Shaping a three-helix minibinder against NifX

A tryptophan, large and aromatic, marks one edge of the site considered here on the nitrogen fixation protein NifX from Paenibacillaceae. Beside it lie nonpolar helix and strand surfaces, bordered by loops and charged side chains. All structures and outcomes described here are predictions, and none comes from experiment.

Target sequence: MKVAFASKDGKRIDAHFGQCSSFSIFELKEEKYRWLESRTVHADSDTDEHDIRVARRVESIGDCTLLFVSSIGNDAVKQLMKDGIMILKVEPESEVIPQMDGLLNLLRERPPLWLVKAARRAGEWSD

Starting binder, 64 residues: SEEEEEEAEEIARELRERAEEVTGDPELVRAWFRRIRERAGGNPRILIILLIYAKRFLEELLEQ

A model of the two together, with the target as the first chain:
């Protein structure tokens, strides 16, 4: 499972999704995580429309499952939802590593039975 | 138990209804859950994590 962060320095979540110049990519697998890469978004043209800028960024993280951002516009939210990318809006300058630690803790926890059943039923709705 | 199954069913229904309320787009919500299920790849622990985060995301949007 790949996780993307809208981060210039790979340490803090500091960018609006539509203006982000790079994404920091992590992999969460087998109850551990590792940094994979920094993905630079191709530079915007001064004449690029908003929807082009959004599409460029959505495509850049299309293989990711989760996205952490400090802010994001409604158009981008809808495109990411259509692709099944979960969006987590966090306070600006939130640290990247604590988010990955939180994900890992959720994976290690034994979920309550009601949540397991709810998750299974929600999956059936997609049909 | 039957009580736990009924509670789980209620929570699952509420999650879907909240997503439709937030987006105003039932087709987007249906596609969203289908993609979540696909990305979970038949791994129930991954599916649970994705749904927990989906719930948090919807709650944050409703607070806006």
């Amino acid at each position: 499972m790949k996780v993307a962060f809208a981060s210039k320095d790979g340490k803090r979540i500091d960018a609006h999704f539509g203006q982000c110049s790079s994404f920091s990519i992590f992999e969460l697998k087998e109850e551990k995580y590792r940094w994979l890469e920094s993905r630079t978004v191709h530079a915007d043209s001064d004449t690029d429309e908003h929807d082009i800028r959004v599409a460029r960024r959505v495509e850049s993280i299309g293989d990711c499952t989760l996205l952490f951002v400090s802010s994001i516009g409604n158009d981008a939210v809808k495109q990411l939802m259509k692709d099944g990318i979960m969006i987590l809006k966090v306070e600006p300058e939130s640290e990247v590593i604590p988010q990955m630690d939180g994900l890992l803790n959720l994976l290690r926890e034994r979920p309550p039975l009601w949540l397991v059943k709810a998750a299974r039923r929600a999956g059936e709705w997609s049909d | 138990s039957e009580e736990e199954e009924e509670e789980a069913e209620e929570i699952a229904r509420e999650l879907r209804e909240r997503a439709e309320e937030v987006t105003g787009d039932p087709e987007l919500v249906r596609a969203w859950f289908r993609r979540i299920r696909e990305r979970a790849g038949g791994n129930p622990r991954i599916l649970i994590i994705l749904l927990i985060y989906a719930k948090r995301f919807l709650e944050e949007l409703l607070e806006q």

The binder's first helix lies against that tryptophan, target W114, its second reaches target M81 and M86, and its third covers target L66, L88 and L106. Each step makes replacements in the running best, initially the starting binder, and is compared with it.

The first step, I36W, leaves predicted affinity about the same. The isoleucine in helix 2 rests on target M86, and the larger indole keeps that contact while reaching target A122. The position seems to have room for bulk without profiting from it, and the replacement is not kept.

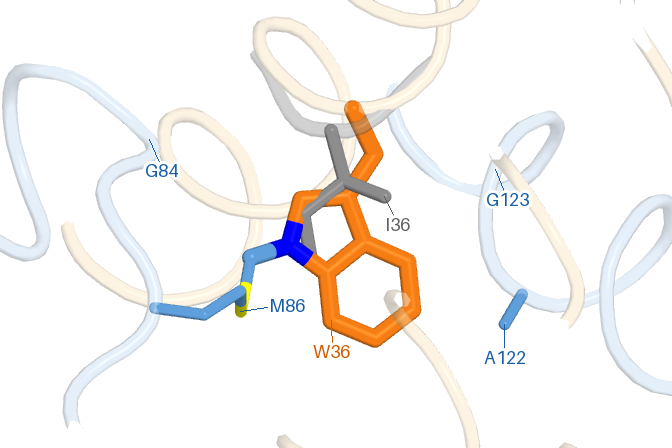
I36W near target M86 and A122, with the old side chain gray, the new one orange and target residues blue. Each close-up shows one of several predicted models, with close polar atoms joined by dashes; the description keeps to bonds found in a majority of the models.

R45L+I49W is predicted to weaken binding and is dropped. In helix 3, R45 forms a salt bridge with target E31 and a hydrogen bond to the backbone of target L107, while I49 lies on target L106 and L107. The variant cannot be placed reliably. Leucine cannot make arginine's polar bonds, and tryptophan may crowd the target leucines, so either could be responsible.

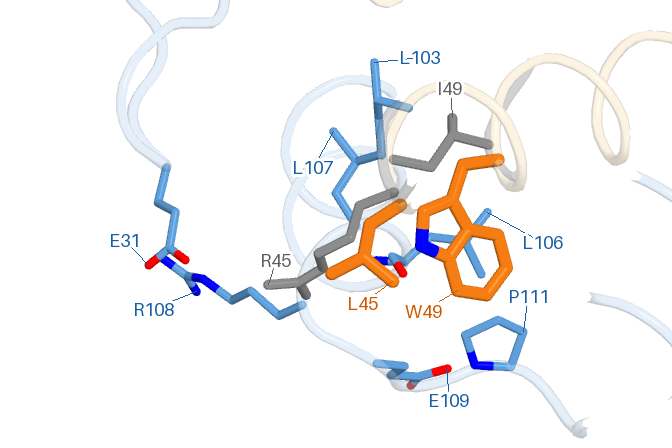
R45L+I49W with target E31, L106 and L107.

With E4D+I46Y, the calculation shows no real preference. Both original residues only graze the target. D4 now meets target W114 and Y46 settles against target M1 and L107, but binder R35 loses its hydrogen bond to the backbone of target D83. The running best stands.

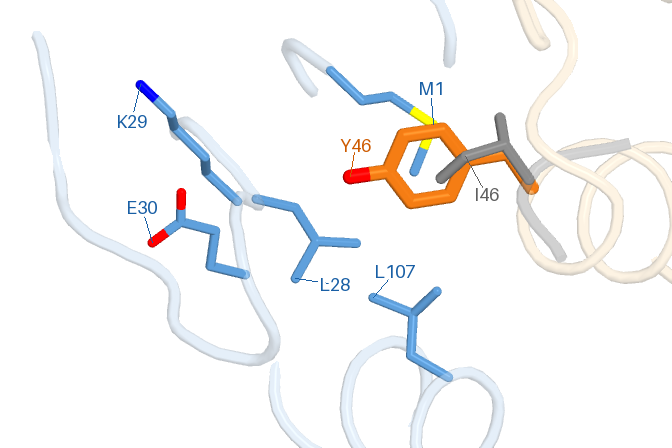
I46Y with target M1 and L107.

F57R is disfavored by the calculation and discarded. The phenylalanine in helix 3 sits against target V77, M81 and I87, and with arginine there is no dependable model of the complex. This nonpolar patch probably suits an aromatic ring much better than a charge.

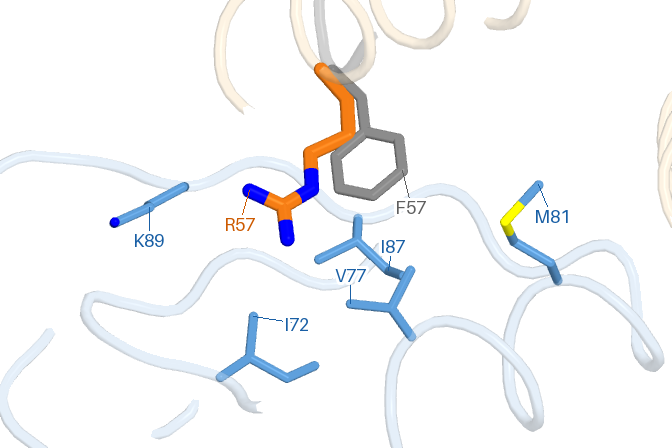
F57R with target V77, M81 and I87.

A12P+L28F+R37K has little effect on predicted affinity and is set aside. P12 keeps target A118 but loses R121 and W125, while F28 covers target M81 and K82 as leucine does. K37 touches target A122, giving up arginine's salt bridge to target D127 and hydrogen bond to the G123 backbone. These bonds to the target's C-terminal region appear dispensable.

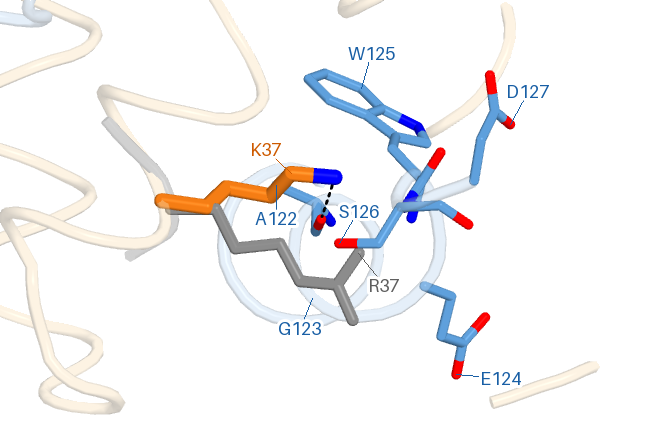
R37K with target A122, G123 and D127.

A8L+L51M is expected to bind about as well as the running best, which is retained. In helix 1, position 8 stays on target W114 and trades K117 for A118. M51 occupies the leucine's place on target A119 and A122, a conservative exchange of nonpolar side chains.

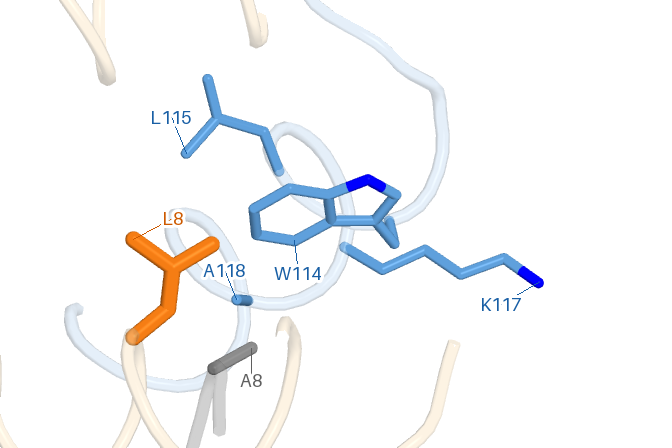
A8L with target W114, K117 and A118.

Predicted affinity again holds level for R30W+R37H, and neither replacement is adopted. R30 only brushes target W125 and S126, and tryptophan finds no lasting partner. H37 preserves the hydrogen bond to the backbone of target G123 but not the salt bridge to D127, further suggesting that this charge pair matters little.

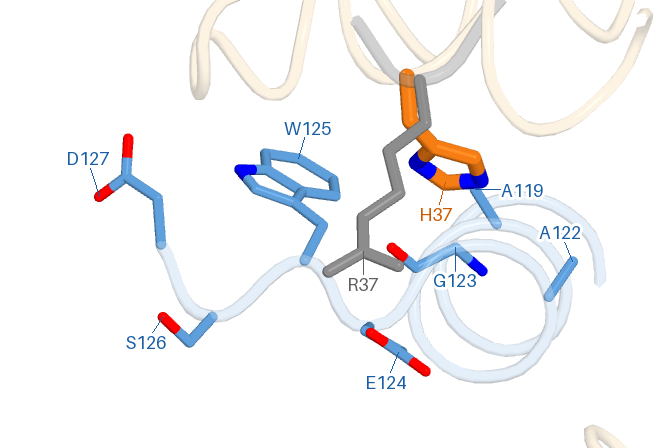
R37H with target G123 and D127.

For W32R+F57L, predicted affinity decreases, so the pair is rejected. W32 in helix 2 covers target M81 and M86, and F57 shares M81 with it. Without the two rings, the binder's position becomes uncertain. They plausibly form one hydrophobic anchor, although this step cannot separate their contributions.

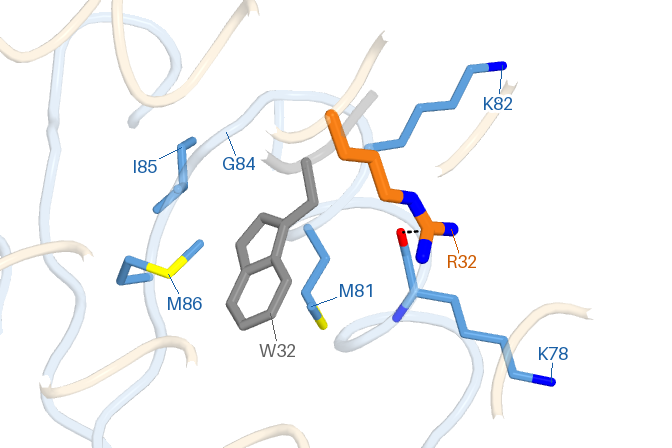
W32R with target M81, K82 and M86.

A8S+R16V is neutral in the calculation and is not carried forward. S8 touches target W114 and K117 just as alanine does, and V16 stays on target W125 despite being shorter and uncharged. This stretch of helix 1 appears tolerant of varied chemistry.

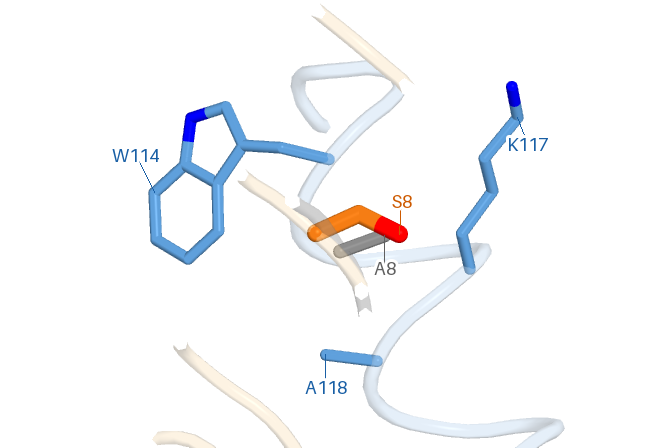
A8S with target W114, K117 and A118.

I49T+Y53L is predicted to strengthen binding and becomes the running best. T49 retains isoleucine's contacts with target L106 and L107. L53 still meets target L66, L88 and L106, but no longer reaches F68 and L103 as tyrosine does. The contacts do not explain the gain; smaller side chains may let helix 3 seat more comfortably.

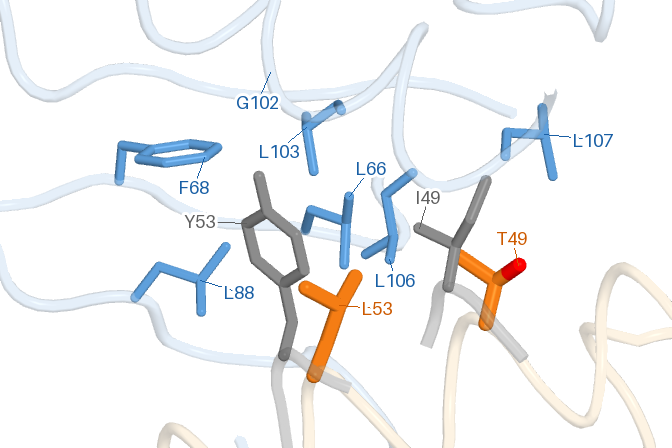
I49T+Y53L with target L66, F68, L88, L103, L106 and L107.

R39V+F57W+E60F is expected to be a much weaker binder and is abandoned. R39, in helix 2, hydrogen bonds to the backbone of target C64, D83 and G84, which a valine side chain cannot do. The step also enlarges the ring facing target V77, M81 and I87 and replaces a glutamate that skims target K89. No trustworthy arrangement emerges, and the loss cannot be assigned to one replacement.

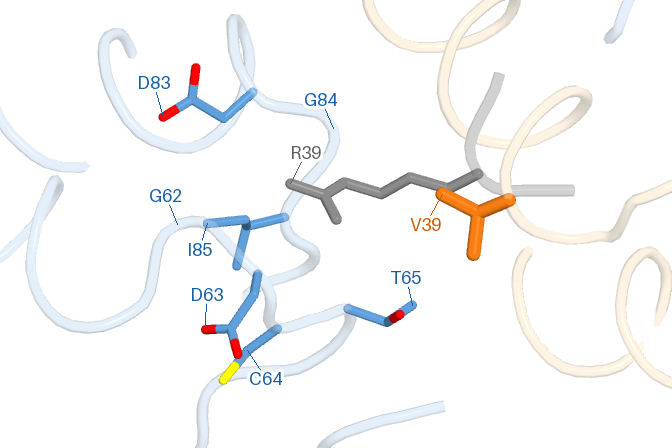
R39V with target C64, T65, D83 and G84.

E7K+L28M makes no appreciable difference to predicted binding, and the running best stays. K7 lies against target W114, which glutamate scarcely reaches. M28 keeps target K78 but loses the leucine's contacts with M81 and K82, so a gain and a loss may cancel.

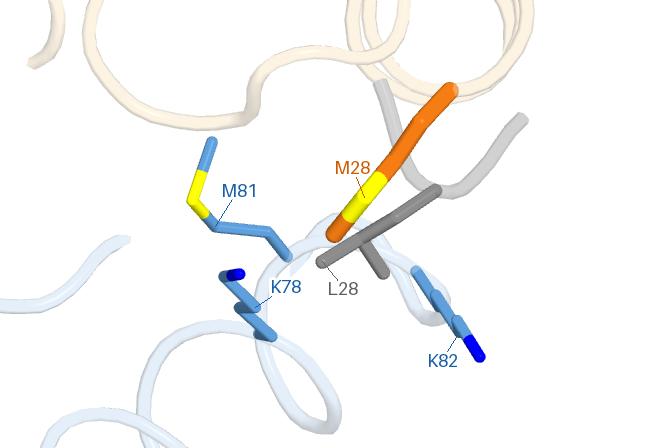
L28M with target K78, M81 and K82.

E4L+L61I is favored by the calculation and is carried forward. Position 4 remains marginal, shifting from a glancing contact with target K117 to one with W114. Near the end of helix 3, I61 packs against target V77 and K89, whereas leucine only grazes V77. That closer fit is a plausible cause, though neither replacement is tested alone.

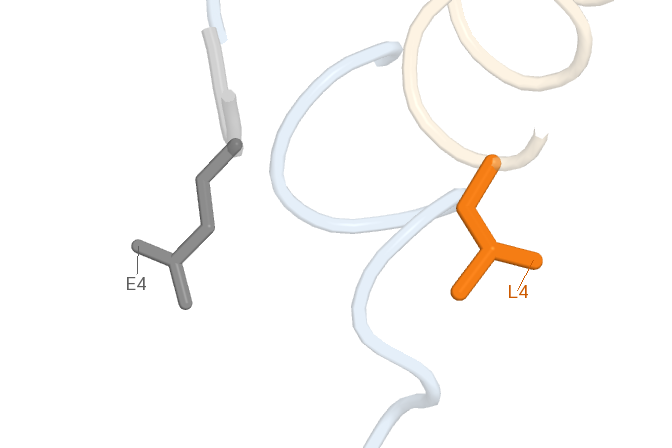
E4L, with the old binder laid onto the new pose and no target residue near enough to be drawn.

E60N is predicted to boost binding and gives the new running best. Glutamate hardly touches target L88, whereas asparagine rests on it and hydrogen bonds to the backbone of target K89. An amide can donate a hydrogen bond as well as accept one, which may suit this strand. The binder also shifts, and its E5 loses a salt bridge to target K117, so the new bond may not be the whole explanation.

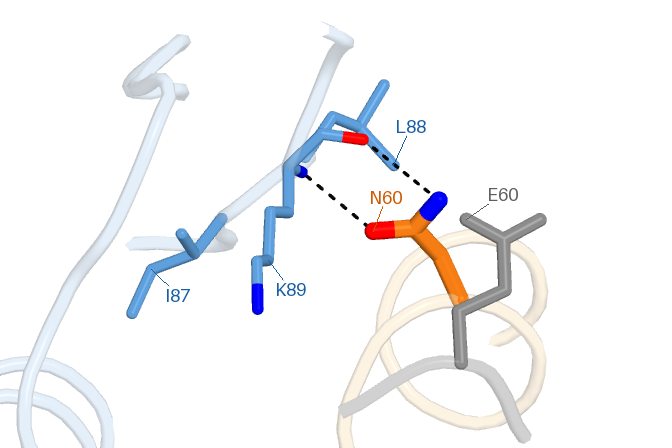
E60N with target I87, L88 and K89.

With L28V+R30E+A54G, predicted affinity increases, and all three replacements are kept. V28 holds target K78 and K82 but releases M81, E30 has no steady partner, like the arginine before it, and G54 largely withdraws from target M86. Meanwhile binder T23, A31 and W32 gain contacts with target M81, K82 and G84, respectively. Trimming side chains may let their neighbors approach, but the credit belongs to the set.

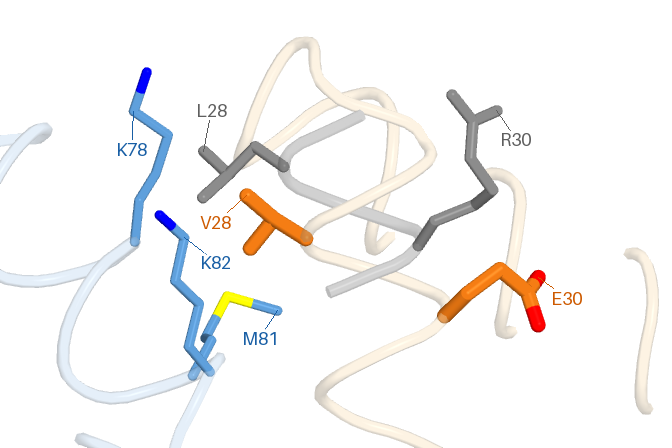
L28V+R30E with target K78, M81 and K82.

R35K leaves predicted binding essentially unchanged and is not retained. Lysine lies on target D83 and G84 as arginine does, and binder R39 gains a hydrogen bond to target T65. Either long, basic side chain seems to serve here.

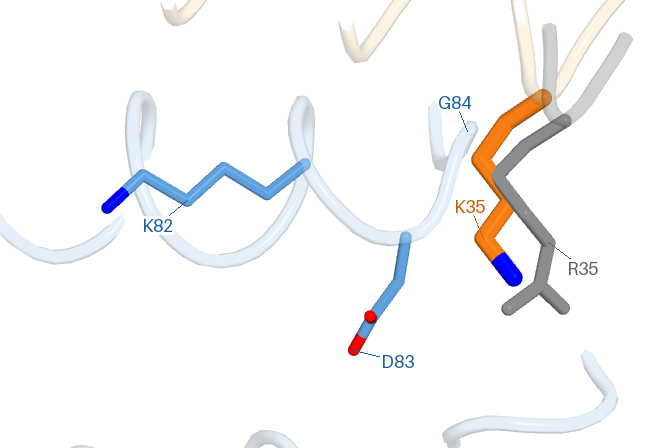
R35K with target K82, D83 and G84.

The best design overall carries E4L+L28V+R30E+I49T+Y53L+A54G+E60N+L61I. It is predicted to bind far more strongly than the starting binder, and its interface is modelled with confidence.

Final sequence: SEELEEEAEEIARELRERAEEVTGDPEVVEAWFRRIRERAGGNPRILITLLILGKRFLENILEQ

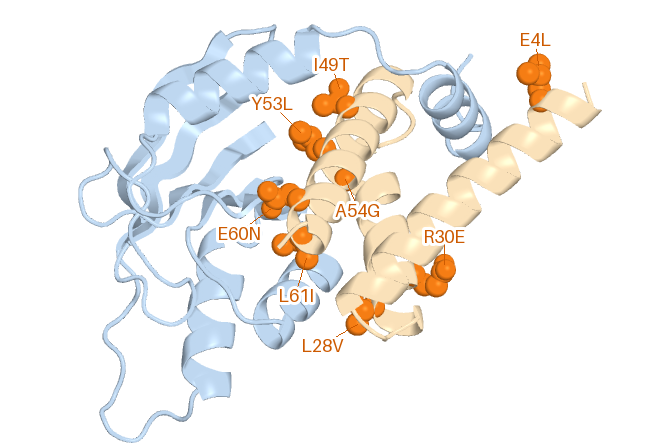
The final complex, with the target pale blue, the binder pale orange and side chains that differ from the start as orange spheres.

The predictions favor a binder whose second and third helices carry the interface. F57 and W32 supply aromatic cover for target V77, M81, M86 and I87, while aliphatic residues at binder positions 47, 48, 51 and 52 meet the nonpolar surface around target L106, L115 and A119. Polar side chains fit where they can reach target backbone: R39 at G62, C64 and D83, and N60 at K89, the only gain traced to a single replacement. Compact residues at binder positions 28, 49, 53 and 54 and isoleucine at 61 are favored in the combinations tried, whereas positions 8 and 37 accept several chemistries.

The clearest thing to avoid is a charge at binder position 57, and every variant lacking its phenylalanine is disfavored. Removing W32, R39 or R45, or placing tryptophan at 49, also looks risky, although each is tested only alongside other replacements. Added bulk brings no predicted gain in these steps, even when it creates new contacts.